An arginine, standing on a strand of small, mostly nonpolar residues, is the most distinctive feature of this site on a sarcosine oxidase subunit gamma family protein from Pseudomonadota. Next to that strand runs an alanine-rich helix.

The target sequence is: MRDLTAARSPPLIVASAAVRALPPATRYVLRGDPKVRSAAQAALGFPVPEVPCRAGGGGERAALWLGPDEWLLIAPARLASALPAMLNRALDELPHSLVDVSHRQTALAVSGPEAATLLAAGCPLDLDTSAFPVGMCTRTLLAKAEIVLWRTGSLEFRIEVWRSFAAYVSQFLAEAARGII

The starting design, a 71-residue minibinder, is: MEITVELDEDSEITEEDAKEIVRAVLEELEKEGGKFEPFFLVIKLNGKKYFVEVQGPDSPEPITIKIREIR

The binder's second strand pairs with the target's strand, while its first helix lies near the target's Ile13 and that arginine, Arg20. All structures and binding effects here come from computation, not measurement. Each variant is built from and compared with the reference, the best design so far.

What follows from E37K with F40A? The binder's loop residue Glu37 rests on the target's Ala21, while Phe40, on the second strand, hydrogen-bonds to Val19 through the backbone and touches Val19, Leu173, Ala174 and Ala177. Predicted affinity is far lower, and no reliable pose emerges. Removing the ring probably empties a hydrophobic hollow, though the charge reversal may contribute.

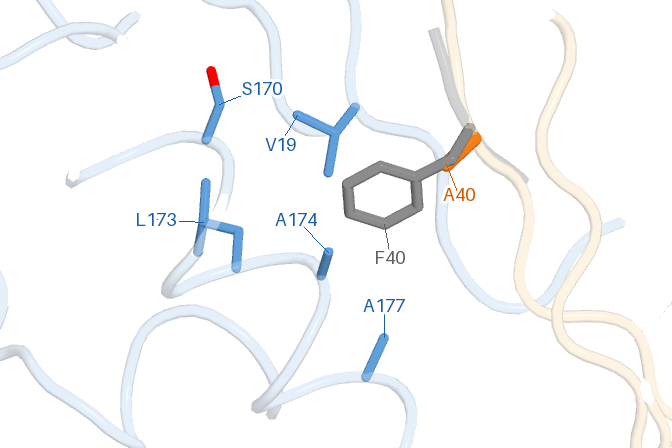
F40A beside the target's Val19, Leu173, Ala174 and Ala177, with the old side chain gray, the new one orange and target residues blue. In every panel, a dashed line is a polar contact in that particular model; the discussion ignores those that don't recur across predictions.

How do P38L and F40M fare together? Pro38, in the binder's loop, shares a backbone hydrogen bond with the target's Ala21, and Phe40 bridges the target's strand and helix. The variant underperforms in silico. Leu38 lies against Arg20, the Ala21 bond passes to Glu37, and Met40 misses Leu173. Binder Glu28 also loses its salt bridge to Arg20, so a rearranged loop may be partly responsible.

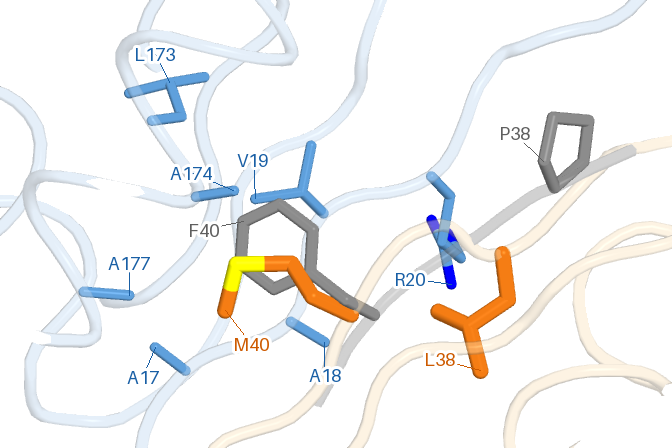
F40M and P38L with the target's Val19, Arg20 and Leu173.

What about E28Y with E37V? Glu28, on the binder's first helix, pairs with the target's Arg20, and Glu37 touches Ala21. The predicted effect is about neutral. Tyr28 settles on Ala18, Val37 only grazes Arg20, and Pro38 loses its bond to Ala21. New packing may offset the missing salt bridge.

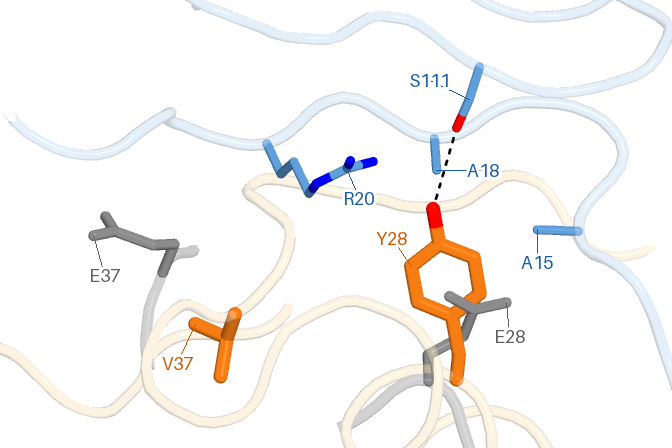
E37V and E28Y near the target's Ala18 and Arg20, with the old binder laid onto the new pose.

What does K49R do? Lys49, on the binder's third strand, lies against the target's Ile181 and donates a hydrogen bond to its backbone. The variant is roughly level with the reference by the score. Arginine preserves both interactions, as suits another long, positively charged donor.

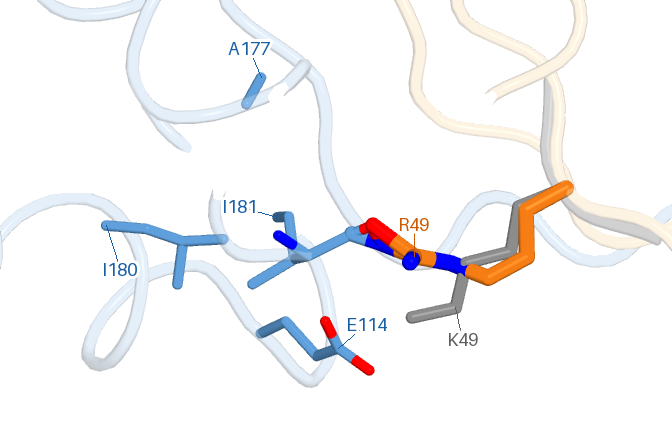
K49R near the target's Ile180 and Ile181.

How does E37K behave alongside F40V? The binder's Glu37 sits by the target's Ala21, and Phe40 reaches across to Leu173 and the helix alanines. The combination is computed to be strongly unfavorable, with no dependable placement on the target. Valine suits strands but is probably too short here, although Lys37 again clouds the attribution.

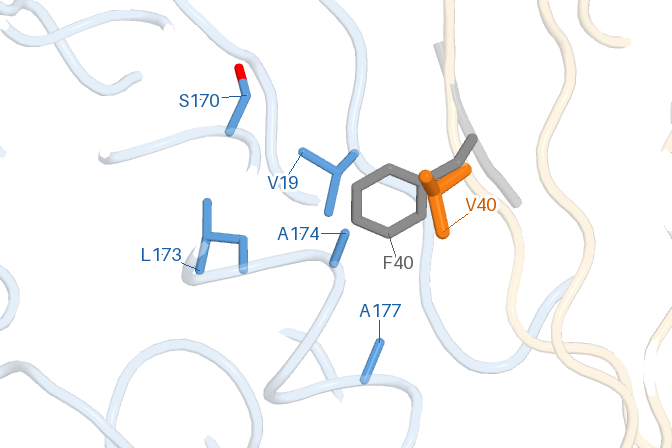
F40V facing the target's Val19, Leu173, Ala174 and Ala177.

What happens with K49L? The binder's Lys49 offers the target's Ile181 both nonpolar contact and a hydrogen bond. The predicted effect is strongly negative. Leu49 still touches Ile181 but cannot donate that bond; the pose shifts, and hydrogen bonds from binder Val42 to Ser16 and Lys44 to Val14 disappear. Given arginine's result, a donor here seems to hold this end of the interface in place.

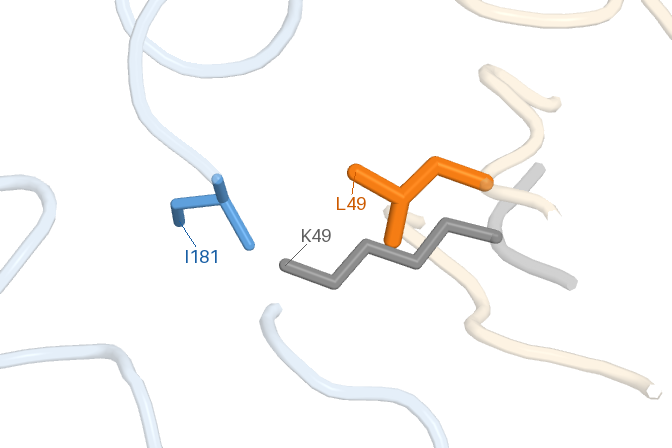
K49L next to the target's Ile181.

What comes of pairing E32S with K44R? On the binder's first helix, Glu32 forms a salt bridge with the target's Arg20; on its second strand, Lys44 forms one with Glu114 and bonds to the Val14 backbone. The variant is superior by the score, and both replacements enter the reference. Ser32 scarcely reaches Arg20, while Arg44 keeps the Glu114 bridge without the Val14 bond. Binder Val42 trades a hydrogen bond to Ser16 for packing, and Pro38 loses its Ala21 bond. These contacts do not explain the gain, and neither replacement can be credited alone.

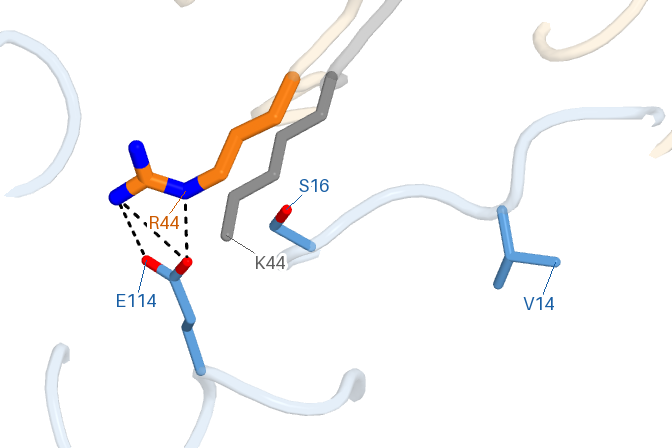
K44R with the target's Val14, Ser16 and Glu114.

What does F40L do by itself? The binder's Phe40 occupies the space between the target's Val19 and its helix. The variant underperforms severely in silico and yields no trustworthy pose. With only one replacement, the loss belongs to this position: hydrophobicity is evidently not enough, and branched leucine probably lacks the ring's reach and shape.

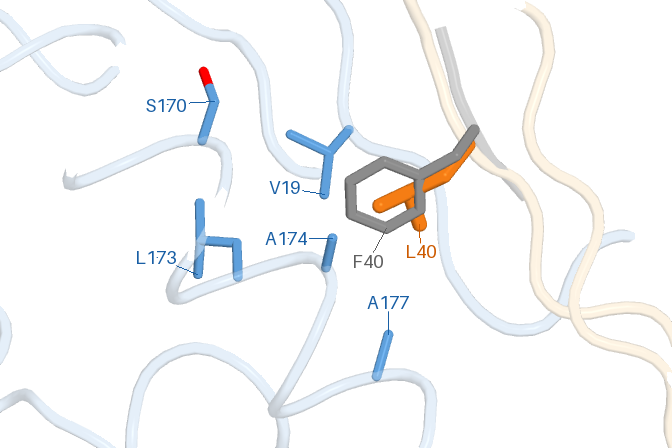
F40L among the target's Val19, Leu173, Ala174 and Ala177.

And if E27T accompanies F40M? Glu27, on the binder's first helix, has no lasting contact with the target, whereas Phe40 touches both strand and helix. Predicted affinity is essentially unchanged. Thr27 also stays clear, and Met40 keeps the Val19 backbone bond and touches Val19 and Ala174. Long, flexible methionine may adapt where leucine cannot, which suggests that P38L contributed to the earlier loss.

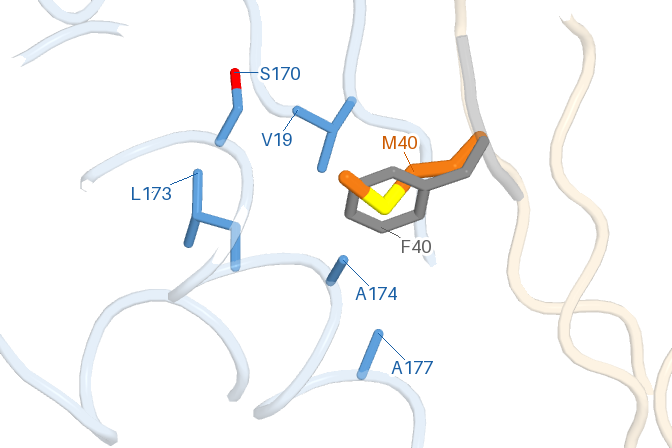
F40M beside the target's Val19 and Ala174.

How do F40W and R44L compare with the reference? The binder's Phe40 lies in its nonpolar hollow, and Arg44 pairs with the target's Glu114. The variant is far inferior by the score. Trp40 retains the old contacts and adds Leu118, but Leu44 gives up the salt bridge and merely brushes Ile13 and Val14. Binder Val42 loses contact with Ser16, Ala17 and Ala177. The bulkier ring may pry the surfaces apart, the lost charge may matter, or both.

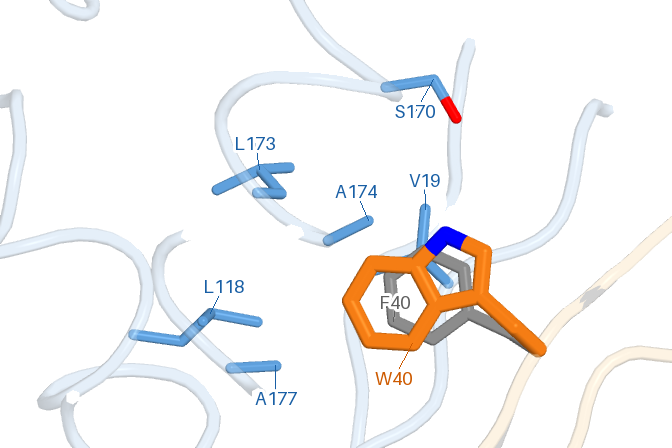
F40W with the target's Val19, Leu118 and Leu173.

What results from L41I with F51Y? The binder's Leu41, on the second strand, covers the target's Ala15 and Ala18; Phe51, on the third, covers Ala174, Ala177 and Arg178. The predicted effect is negative. Ile41 keeps its partners, while Tyr51 hydrogen-bonds to Arg178 but leaves both alanines. Pro38 regains its Ala21 bond, but the bridge from Glu28 to Arg20 goes. The new polar contact may be poor compensation for nonpolar packing.

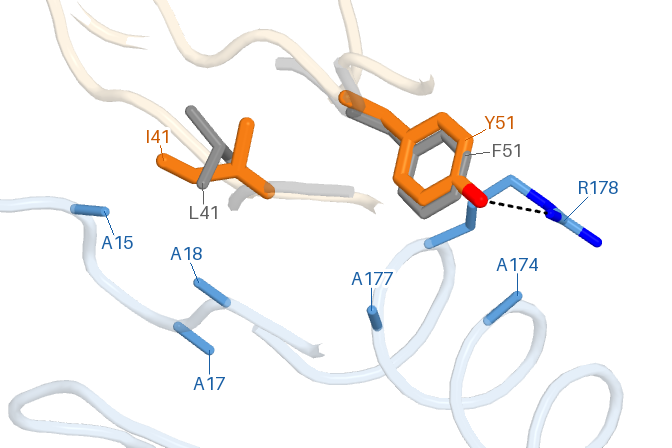
F51Y and L41I near the target's Ala15, Ala18, Ala174, Ala177 and Arg178.

Where do F39Y and F51L lead? Phe39, on the binder's second strand, leans on the target's Arg20, and Phe51 spans Ala174, Ala177 and Arg178. Predicted affinity is lower. Tyr39 adds a contact with Val19, but Leu51 touches only Arg178, and binder Val42 parts from Ala177. Both replacements at position 51 uncover the alanines, a plausible shared cause, though neither is tested alone.

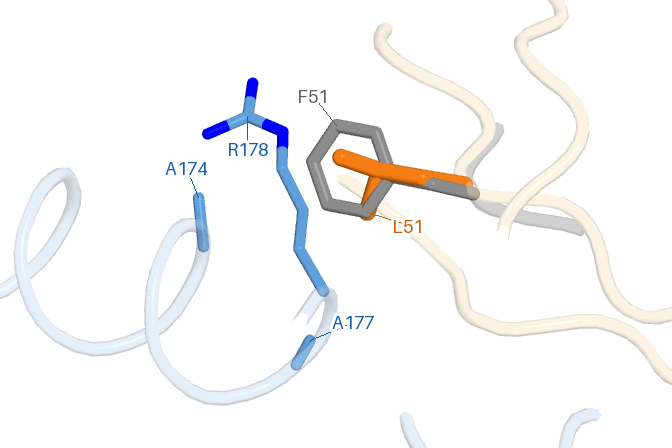
F51L facing the target's Ala174, Ala177 and Arg178.

What is the effect of F39L? The ring of the binder's Phe39 rests against the target's Arg20. The variant outperforms the reference in silico and takes its place. Leu39 still touches Arg20, binder Glu28 and Ser32 gain contacts with Ala18 and Arg20 respectively, and Pro38 recovers its Ala21 bond. Although Val42 slips off Ala17 and Ile70 off Arg178, the smaller side chain may let the binder's helix and loop settle closer.

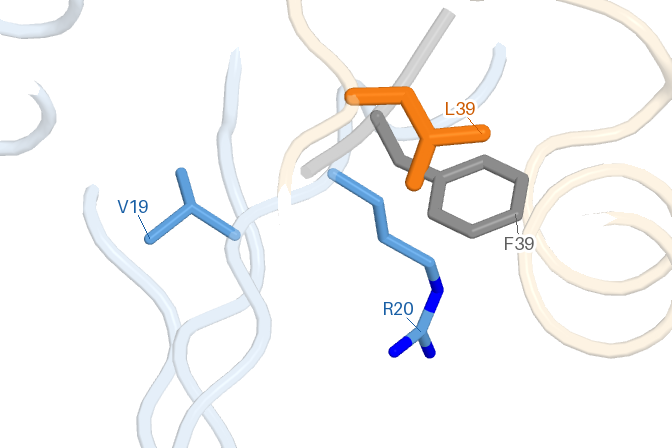
F39L beside the target's Val19 and Arg20.

How does E37I combine with F40L? The binder's Glu37 now only skims the target's Ala21, while Phe40 contacts Val19, Leu173 and Ala174. The pair is computed to be highly unfavorable. Ile37 remains peripheral, Leu40 misses Leu173, and binder Pro38 loses its packing on Ala21 and Leu108. Leucine at position 40 is the likelier cause, given its result alone.

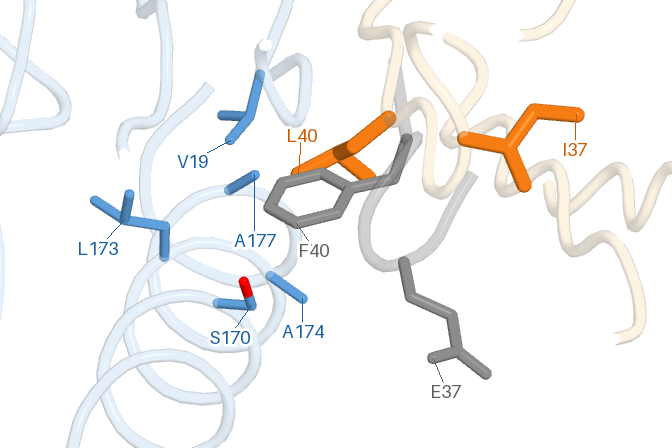
F40L and E37I with the target's Val19, Leu173 and Ala174.

What do K35L and I70L bring? Both sit in binder loops, Lys35 against the target's Pro24 and Ile70 just within reach of Ala177 and Arg178. Predicted affinity is higher, and both replacements are kept. Leu35 makes no persistent contact, but Leu70 packs against Arg178. Binder Ser32 now hydrogen-bonds to Arg20 and touches Pro23, and Phe36 takes over packing on Ala21 from Pro38. A better-seated loop or the cover on Arg178's nonpolar stem could account for the gain.

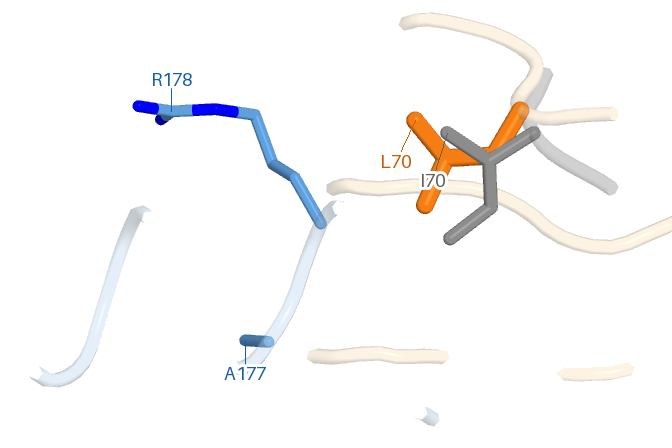
I70L near the target's Ala177 and Arg178.

This variant is the best overall, carrying E32S, K35L, F39L, K44R and I70L. It is far superior to the starting design by the score, and its interface is predicted with confidence.

The final sequence is: MEITVELDEDSEITEEDAKEIVRAVLEELEKSGGLFEPLFLVIRLNGKKYFVEVQGPDSPEPITIKIRELR

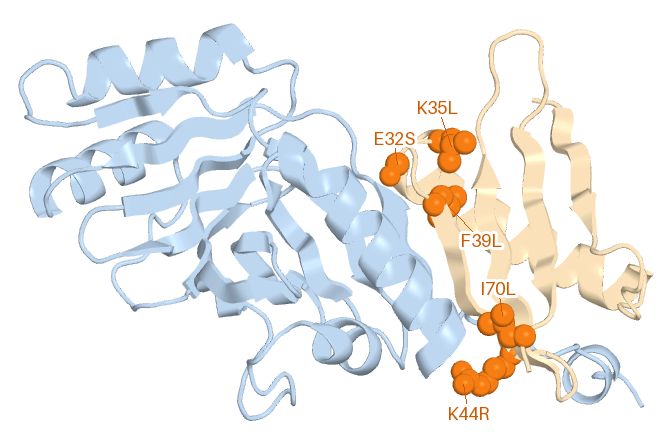
The whole final complex, with the target pale blue, the binder pale orange and side chains that differ from the start as orange spheres.

For this target, the predictions favor a binder strand that pairs through positions 40 and 42 with the backbone of the target's Val19, Ala17 and Ser16. Binder position 40 is best left as phenylalanine, between Val19 and the helix, with methionine tolerated in one setting. Position 49 needs a long donor, lysine or arginine, for the Ile181 backbone, and Phe51 appears well suited to Ala174 and Ala177.

Around the target's Arg20, the predictions favor leucine over phenylalanine at binder position 39, in a design that retains Glu28 and Pro38. Ser32, Leu35, Arg44 and Leu70 are supported only as members of pairs; in the final model, Arg44 hydrogen-bonds to the target's Ser16 and Ile181 instead of bridging to Glu114. The computed results argue most clearly against leucine at positions 40 and 49 and, less directly, against alanine, valine or tryptophan at 40, losing the charge at 44, or uncovering the target's helix alanines.